The target is a soluble P-type ATPase from Legionella.

Target sequence: MGHSMIKVNIPGFTDLTIHDVILDYNGTLAVDGLLITGVASELIELSKKVTIHVVTGDSLGTAKSELQGIPCNVLIVPPMEQGLAKQNYLQKLNAKETVSIGNGRNDQQVMKDSAVGILILGKEGTAVEALNAADIVVSNIFDAINLLQHPNRLLSTLRS

Starting antibody Fv, with heavy (HC) and light (LC) chains each numbered sequentially: VH: QITLKESGPTLVKPTQTLTLTCTFSGFSMTTYGVGVSWIRQPPGKALEWLASIYSDDYKANNPSLKSRLTVTKDTSKNQVVLTMTNMDPVDTATYYCARMYFLPSGGEFSMVWGQGTLVTVSS VL: DIQMTQSPSSLSTSVGDRVTITCRASQGIYYSLAWYQQKPGKAPKLLIYAADKLESGVASRFSGSGSGTDFTFTISSLQPEDVATYFCQQYLVGPLTFGQGTKLEIK

Predicted complex (target, then binder):
Amino acid sequence: MGHSMIKVNIPGFTDLTIHDVILDYNGTLAVDGLLITGVASELIELSKKVTIHVVTGDSLGTAKSELQGIPCNVLIVPPMEQGLAKQNYLQKLNAKETVSIGNGRNDQQVMKDSAVGILILGKEGTAVEALNAADIVVSNIFDAINLLQHPNRLLSTLRS
Amino acid sequence: QITLKESGPTLVKPTQTLTLTCTFSGFSMTTYGVGVSWIRQPPGKALEWLASIYSDDYKANNPSLKSRLTVTKDTSKNQVVLTMTNMDPVDTATYYCARMYFLPSGGEFSMVWGQGTLVTVSS
Amino acid sequence: DIQMTQSPSSLSTSVGDRVTITCRASQGIYYSLAWYQQKPGKAPKLLIYAADKLESGVASRFSGSGSGTDFTFTISSLQPEDVATYFCQQYLVGPLTFGQGTKLEIK
């Protein structure tokens, strides 16, 4: 049996169907390579509904070690190429059925092109372009995941 | 009422493997957001986290000790087991198990500790 | 690892006094901080979580504040039963780390 999907149906509006979620590692799921406490369980629960993809520049294998036991695809890319790598990866998926979650660095085009772009605020020196690229701004990763787990909240947030 | 009790040997020799069992009641390892942690406290020193196992089988351990630690659970027996290899006198400490409850989306965190068991590693 | 440093290491004061203990994280931990009370020979007891939220059943004279790297624990009016060692603990990332403790005594 494959993964289920997250559906948000609005009578009279465009339906939103989410199959994939693209996440950064450091600054989104982790601090200095170490997974934020409680994130593992949230990702395990989310993976029951969607396919999770984690993009990281961590060539030392710290991200793979921390993510062991979590159903997700880990894409390791050179640090200088993360933006392009994420964009290329989004194009291999169905962008209109993909949510991107990140801290805004090298994420602007991916957030624009995804069905929903979620920015986690807490990054210093956030440019106006990053804020303008995102559809939703939250203060932490748990709020981002919670929106996906509760489609009515996602609906209310998007039409504000 | 949540209770946890640590059981196992109180005296081990250097190089031996320590096995401690945490037996608990008042909660289940099937509940979302629940985990059991092992923490130790050397006499007169700070607490040191060793390992955690969650209801969804996610495990985390202290990287400085990861090659020496194994944590497993038996949900039907309400037990969590810690195994620590190659014991040394510096590992002499009171060993605690604790129920960790963490719902970050709900802003909740709770920790309920067992009474602890002193394990002495003698040369 | 995120190091937790407490100040002071010990404190002697009188019943009824206001007690303040500080805790500094070596890097930002947002609000992921807990405070514990530990009496001699006993397990730690959780008092405060999320930097400023009181655990159920804990007396209201205990409080916490702060975010990021600097945190404060306060006992508004010291009682005789509050003699203990107090620890902060971060739970943002593993390894979960504890402060070295502050031993509180009554003069």
């Amino acid at each position: 049996m494959g993964h289920s999907m997250i559906k948000v149906n609005i009578p009279g509006f465009t339906d939103l169907t989410i199959h994939d979620v693209i996440l950064d590692y450091n600054g989104t799921l982790a601090v200095d390579g170490l997974l934020i406490t409680g994130v593992a369980s949230e990702l395990i629960e989310l993976s029951k509904k969607v396919t999770i993809h984690v993009v990281t520049g961590d060539s030392l294998g710290t991200a793979k070690s921390e993510l062991q036991g979590i159903p997700c695809n880990v894409l390791i890319v050179p640090p200088m190429e993360q933006g392009l790598a994420k964009q290329n990866y989004l194009q291999k998926l169905n962008a209109k059925e993909t949510v991107s979650i990140g801290n805004g660095r090298n994420d602007q085009q991916v957030m624009k092109d995804s069905a929903v772009g979620i920015l986690i605020l807490g990054k210093e020196g956030t440019a106006v372009e990053a804020l303008n690229a995102a559809d939703i701004v939250v203060s932490n990763i748990f709020d981002a995941i919670n929106l996906l787990q509760h489609p009515n909240r996602l609906l209310s947030t998007l039409r504000s | 009422q949540i209770t946890l009790k640590e059981s196992g040997p109180t005296l081990v020799k250097p190089t031996q493997t320590l096995t401690l069992t945490c037996t608990f009641s008042g909660f289940s390892m099937t509940t979302y957001g629940v985990g059991v942690s092992w923490i130790r406290q050397p006499p007169g020193k700070a607490l040191e986290w060793l390992a955690s196992i969650y209801s969804d089988d996610y495990k985390a351990n202290n990287p400085s000790l990861k090659s020496r630690l194994t944590v497993t659970k038996d949900t039907s027996k309400n037990q969590v087991v810690l195994t620590m290899t190659n014991m040394d006198p510096v590992d002499t400490a009171t060993y605690y198990c604790a129920r960790m409850y963490f719902l970050p989306s709900g802003g909740e965190f709770s920790m309920v500790w067992g009474q602890g068991t002193l394990v002495t590693v003698s040369s | 690892d995120i190091q937790m440093t407490q100040s002071p290491s010990s404190l002697s004061t009188s019943v009824g006094d206001r007690v303040t203990i500080t805790c500094r994280a070596s890097q930002g931990i947002y609000y992921s901080l807990a405070w514990y009370q530990q009496k001699p020979g006993k397990a730690p007891k959780l008092l405060i979580y999320a930097a400023d939220k009181l655990e159920s059943g804990v007396a209201s004279r205990f409080s916490g504040s702060g975010s990021g790297t600097d945190f404060t624990f306060t006992i508004s009016s010291l009682q005789p039963e509050d003699v203990a060692t107090y620890f902060c603990q971060q739970y943002l990332v593993g390894p979960l780390t504890f402060g070295q403790g502050t031993k509180l005594e009554i003069k």

All structures and changes in binding described here are computed predictions, not measurements.

## Mutant 1: HC Y32F, LC G94Y

HC Tyr32 hydrogen-bonds to target Glu42 and rests against Glu45, while LC Gly94 only grazes target Leu34, Leu35 and Thr37. Predicted binding after HC Y32F and LC G94Y is better than that of the starting design, and this mutant becomes the incumbent. HC Phe32 gives up the hydrogen bond and lies against target Ser41 and Glu45. LC Tyr94 covers target Leu35 and Thr37 and forms a backbone hydrogen bond with Leu35, which LC Val93 now also touches. Fuller coverage of this loop may explain the gain, although neither mutation is tested alone.

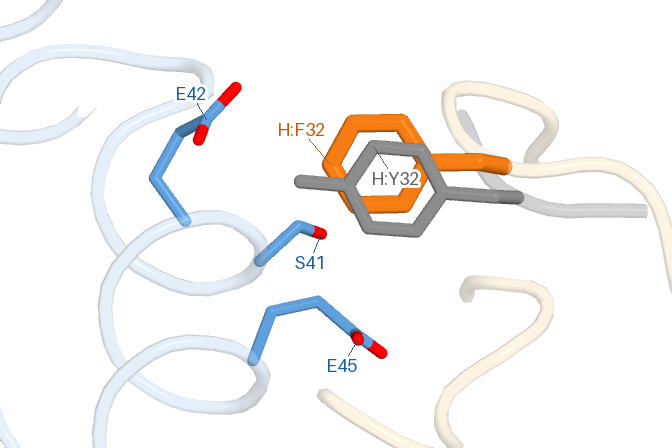
HC Y32F beside target Ser41, Glu42 and Glu45, with the old side chain gray, the new one orange and target residues blue. Dashes in these pictures mark polar contacts in a single prediction; the text follows the consensus of the predictions, so the two can differ.

## Mutant 2: LC Y30D

LC Tyr30, in CDR-L1, leans on target Lys123. The Y30D mutant is predicted to bind better and replaces the incumbent. LC Asp30 forms a salt bridge with the lysine, suggesting that a complementary charge suits this loop residue better than an aromatic ring.

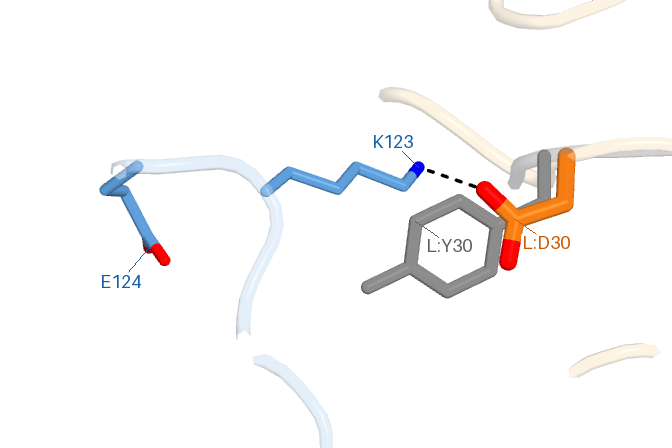
LC Y30D beside target Lys123 and Glu124.

## Mutant 3: HC F102H

HC Phe102, in CDR-H3, lies across target Thr37 and Gly38. The modelled complex bearing F102H is likely looser than the incumbent's, so the mutation is dropped. HC His102 retains target Gly38 but leaves Thr37 and hydrogen-bonds to Glu42. HC Gly107 and Glu108 pick up target Thr37, while LC Leu92 loses a hydrogen bond to it and HC Pro104 leaves target Phe142. The new polar contacts apparently do not repay the disrupted packing.

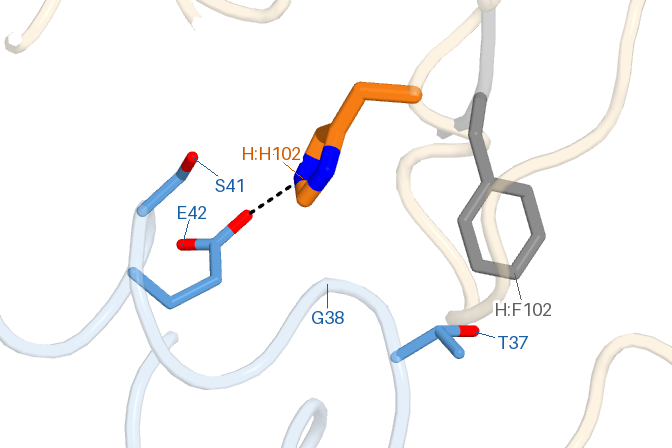
HC F102H with target Thr37, Gly38, Ser41 and Glu42.

## Mutant 4: HC Y58V, LC V93W

HC Tyr58, in CDR-H2, contacts target Ala40 and Ile70 and hydrogen-bonds to the Glu66 backbone. LC Val93, in CDR-L3, nestles among target Val31, Leu34, Leu35 and Ile36. Predicted binding after HC Y58V and LC V93W is far worse, and the incumbent stays. No reliable pose emerges, so lost reach at HC 58 and crowding at LC 93 remain conjectures.

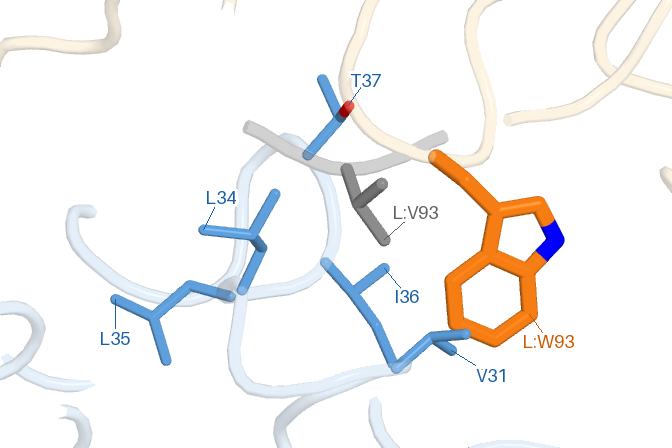
LC V93W with target Val31 and Leu34 through Thr37.

## Mutant 5: HC D56F, LC Y94E

HC Asp56 hydrogen-bonds to Ser41 and touches Ile44 on a target helix, while LC Tyr94 covers target Leu35 and Thr37. The mutant carrying HC D56F and LC Y94E is expected to bind far worse and is discarded. Its placement is uncertain, though chemically it removes a hydrogen-bond acceptor and puts a charge near a largely nonpolar loop.

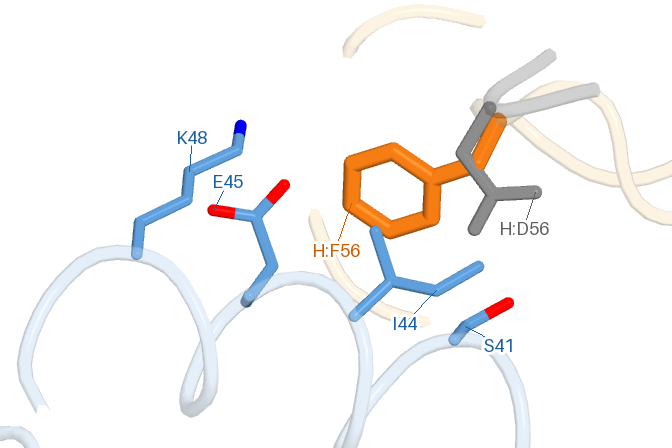
HC D56F with target Ser41, Ile44, Glu45 and Lys48.

## Mutant 6: LC D30S, LC L96F

LC Asp30 pairs with target Lys123, and LC Leu96 just brushes target Thr37. With LC D30S and L96F, the complex is predicted to be far looser, and neither is kept. No dependable structure is available. Serine cannot form the salt bridge, but the bulkier phenylalanine could also be responsible.

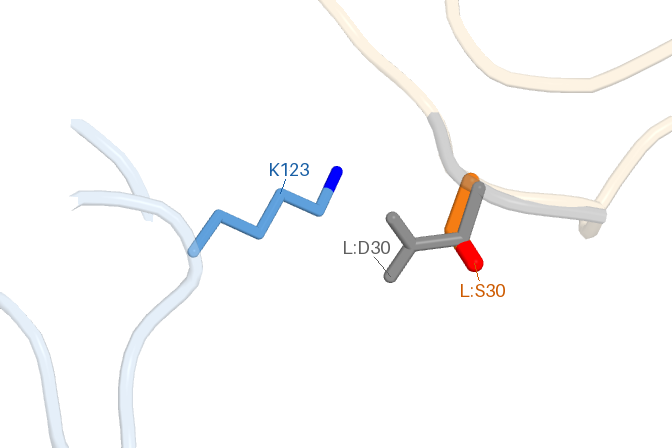
LC D30S near target Lys123, with the mutant superimposed on the incumbent's pose.

## Mutant 7: HC F32K, LC Y94A

In the incumbent, HC Phe32 contacts target Ser41, Glu42 and Glu45, and LC Tyr94 engages target Leu35 and Thr37. Computed binding after HC F32K and LC Y94A is worse, so the incumbent stands. HC Lys32 forms a salt bridge with target Glu45, but LC Ala94 scarcely reaches the loop, and LC Val93 loses target Val31 and Leu35. The lost packing probably outweighs the new charge pair.

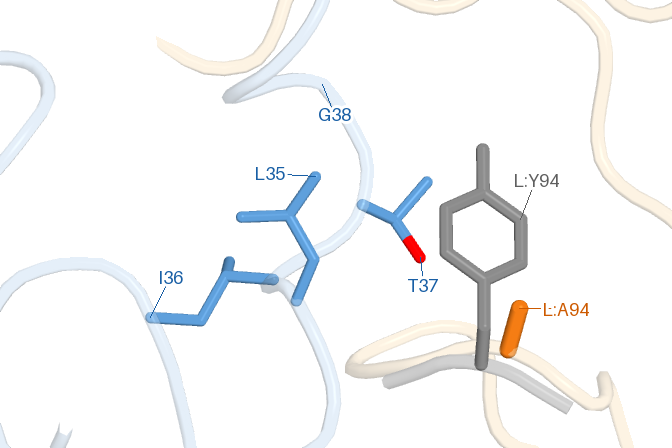
LC Y94A with target Leu35 through Gly38.

## Mutant 8: HC D56Q, HC Y58A

HC Asp56 and Tyr58 hydrogen-bond to target Ser41 and the Glu66 backbone, respectively. The mutant with HC D56Q and Y58A is predicted to bind worse and is set aside. HC Gln56 bonds to target Glu45 instead, and HC Ala58 reaches only target Ala40. New hydrogen bonds from HC Ser105 to target Asn146 and from the LC Val93 backbone to target Thr37 seem insufficient compensation.

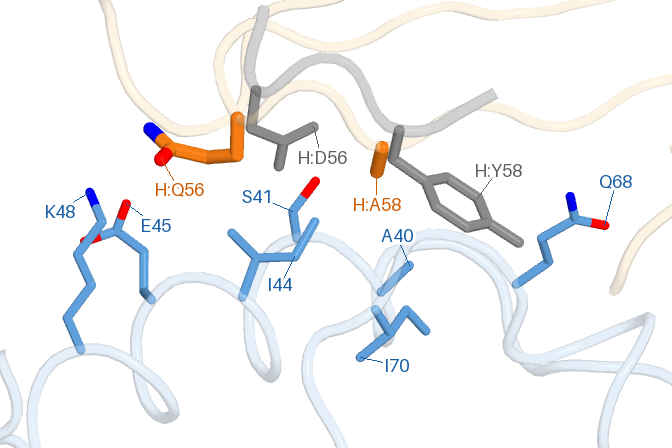
HC D56Q and Y58A with target residues including Ala40, Ser41, Glu45 and Ile70.

## Mutant 9: HC F102M

HC F102M exchanges the ring over target Thr37 and Gly38 for a flexible side chain. The computed complex is far looser than the incumbent's, and phenylalanine is retained. HC Met102 makes no lasting contact, HC Pro104 loses target Phe142, and LC Tyr94 no longer packs against target Leu35. Hydrophobicity alone appears inadequate, perhaps because a flat ring fits the backbone exposed at a glycine.

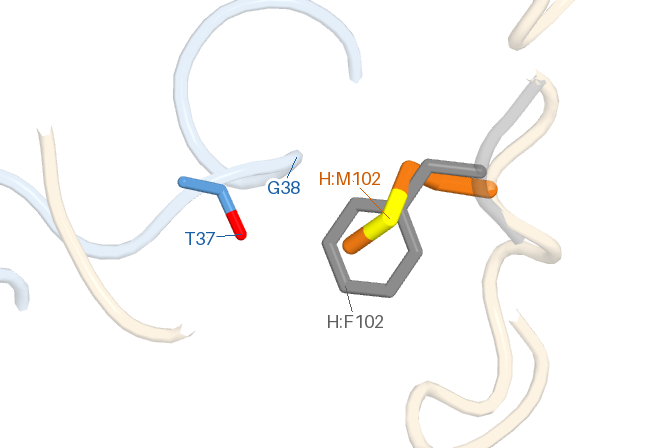
HC F102M with target Thr37 and Gly38.

## Mutant 10: HC D56H

HC Asp56, in CDR-H2, sits against target Ser41 and Ile44. Predicted binding after D56H is worse than that of the incumbent, which remains. HC His56 keeps target Ile44 but loses Ser41, while HC Tyr58 gains target Leu35. This single mutation suggests that aspartate's hydrogen bond to the serine matters.

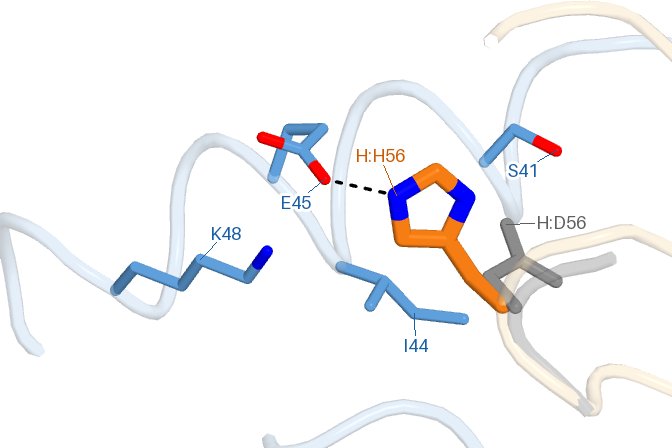
HC D56H with target Ser41, Ile44, Glu45 and Lys48.

## Mutant 11: HC F32V, HC F102N

HC Phe32 rests on the target helix at Ser41, Glu42 and Glu45, and HC Phe102 on the preceding loop. The mutant with HC F32V and F102N is expected to bind far worse and is not kept. It cannot be placed reliably, although losing both rings plausibly removes important packing.

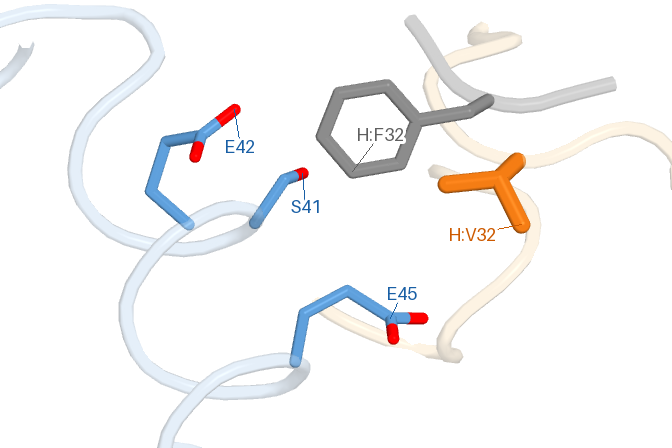
HC F32V with target Ser41, Glu42 and Glu45.

## Mutant 12: LC S32D, LC L92Y

LC Ser32 has no stable target contact, and LC Leu92 holds target Thr37 through its backbone. The complex bearing LC S32D and L92Y is predicted to be tighter, making this the new incumbent. LC Tyr92 keeps the backbone-to-backbone bond with target Thr37 and adds packing against Val31, while LC Asp32 remains unengaged. The added packing is a plausible cause, but an indirect contribution from the aspartate cannot be excluded.

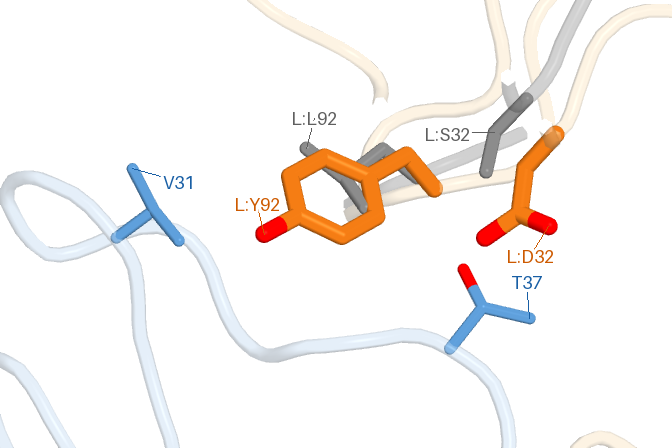
LC L92Y and S32D with target Val31 and Thr37.

## Mutant 13: HC Y58T, LC Y94A

HC Tyr58 spans target Ala40, Glu66 and Ile70, and LC Tyr94 covers target Leu35 and Thr37. Modelled binding after HC Y58T and LC Y94A is far worse, and both are dropped. HC Thr58 touches only target Ala40 and Ile44, and LC Ala94 skims the loop. HC Phe102 loses target Gly38, and LC Val93 loses target Leu35. Contacts gained at target Leu34, Ile36 and Thr37 apparently cannot replace those of the tyrosines.

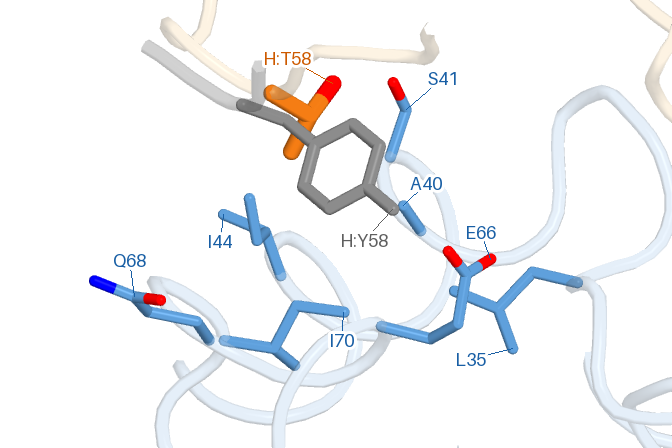
HC Y58T with target residues including Ala40, Ile44, Glu66 and Ile70.

## Mutant 14: HC P104L, LC Q27H

HC Pro104 contacts target Phe142, while LC Gln27 grazes target Val31 and Asp32. The mutant with HC P104L and LC Q27H is predicted to bind far worse and is discarded. HC Leu104 meets target Glu42 instead, and LC His27 stays peripheral. Losing proline's rigidity and aromatic partner may be responsible, though the mutations are not separated.

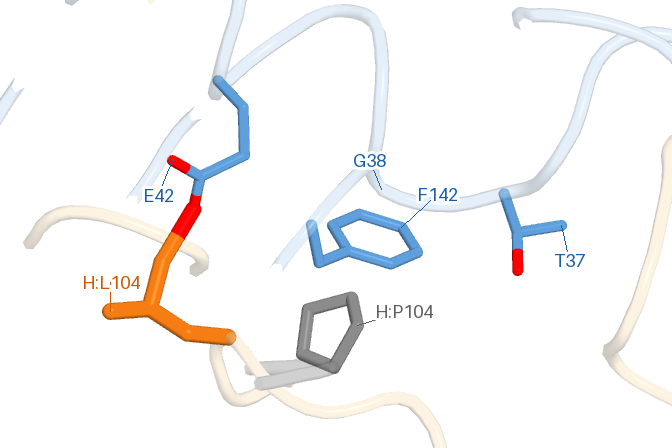
HC P104L with target Thr37, Gly38, Glu42 and Phe142.

## Mutant 15: HC F32Q, HC Y58V

HC Phe32 lies against target Ser41 and Glu45, and HC Tyr58 reaches target Ala40, Glu66 and Ile70. With HC F32Q and Y58V, the computed complex is far looser, and the incumbent holds. HC Gln32 finds no steady partner, HC Val58 keeps only target Ala40, and HC Asp56 loses target Ile44. The hold on the helix seems to weaken, despite a new bond from the LC Val93 backbone to target Thr37.

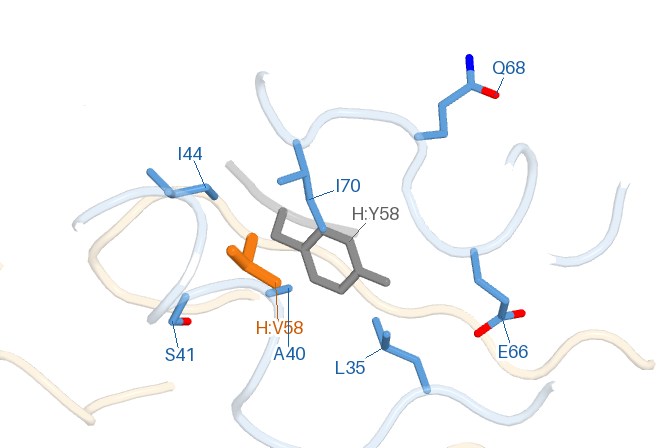
HC Y58V with target residues including Ala40, Ile44, Glu66 and Ile70.

## Mutant 16: HC F102G, LC V93S

HC Phe102 covers target Thr37 and Gly38, and LC Val93 contacts target Val31 and Leu34 through Ile36. Predicted binding after HC F102G and LC V93S is far worse, and neither is adopted. No trustworthy pose is available to explain this, but both mutations strip away nonpolar surface that faces the same loop.

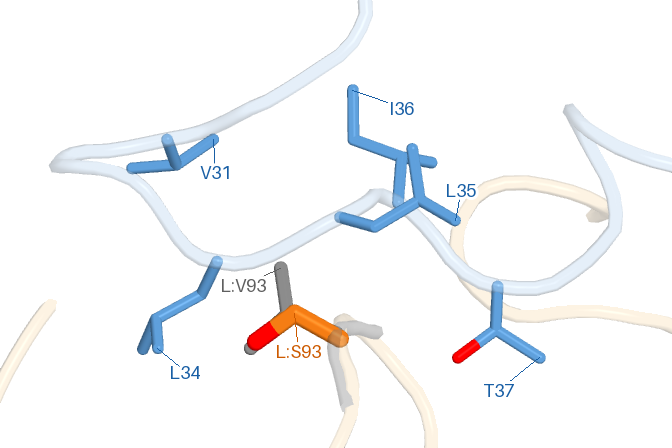
LC V93S with target Val31 and Leu34 through Thr37, superimposed on the incumbent's pose.

## Final design and target preferences

Mutant 12 is the best overall and is predicted to bind far better than the start, with a confidently modelled interface. It carries HC Y32F and LC Y30D, S32D, L92Y and G94Y.

Final sequence: VH: QITLKESGPTLVKPTQTLTLTCTFSGFSMTTFGVGVSWIRQPPGKALEWLASIYSDDYKANNPSLKSRLTVTKDTSKNQVVLTMTNMDPVDTATYYCARMYFLPSGGEFSMVWGQGTLVTVSS VL: DIQMTQSPSSLSTSVGDRVTITCRASQGIDYDLAWYQQKPGKAPKLLIYAADKLESGVASRFSGSGSGTDFTFTISSLQPEDVATYFCQQYYVYPLTFGQGTKLEIK

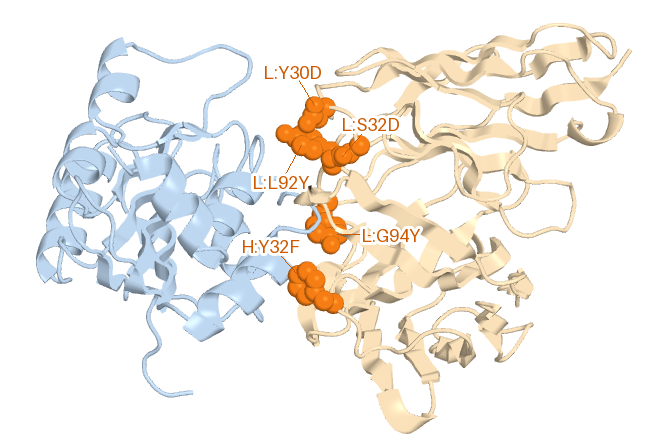
The final complex, with the target pale blue, the binder pale orange and side chains that differ from the start as orange spheres.

The predictions favor nonpolar coverage of the target loop from Val31 to Gly38, using tyrosines at LC 92 and 94, a compact valine at LC 93 and phenylalanine at HC 102. Backbone hydrogen bonds from LC Tyr91, Tyr92 and Tyr94 secure this loop. Around the adjoining helix, they favor an aromatic HC Phe32, a short acceptor in HC Asp56 for target Ser41, and HC Tyr58 for its reach to target Ile70 and the Glu66 backbone. HC Pro104 meets target Phe142, and framework HC Lys66 hydrogen-bonds to target Ser65. Aspartate is preferred to tyrosine at LC 30, although its salt bridge to target Lys123 is not among the final model's contacts.

Single mutations argue against histidine or methionine at HC 102 and histidine at HC 56. Paired mutations argue, less directly, against shrinking HC Tyr58 or LC Tyr94 and against replacing HC Phe32, HC Pro104 or LC Val93. Along the central loop and helix, the predictions favor keeping aromatic packing over trading it for new polar contacts.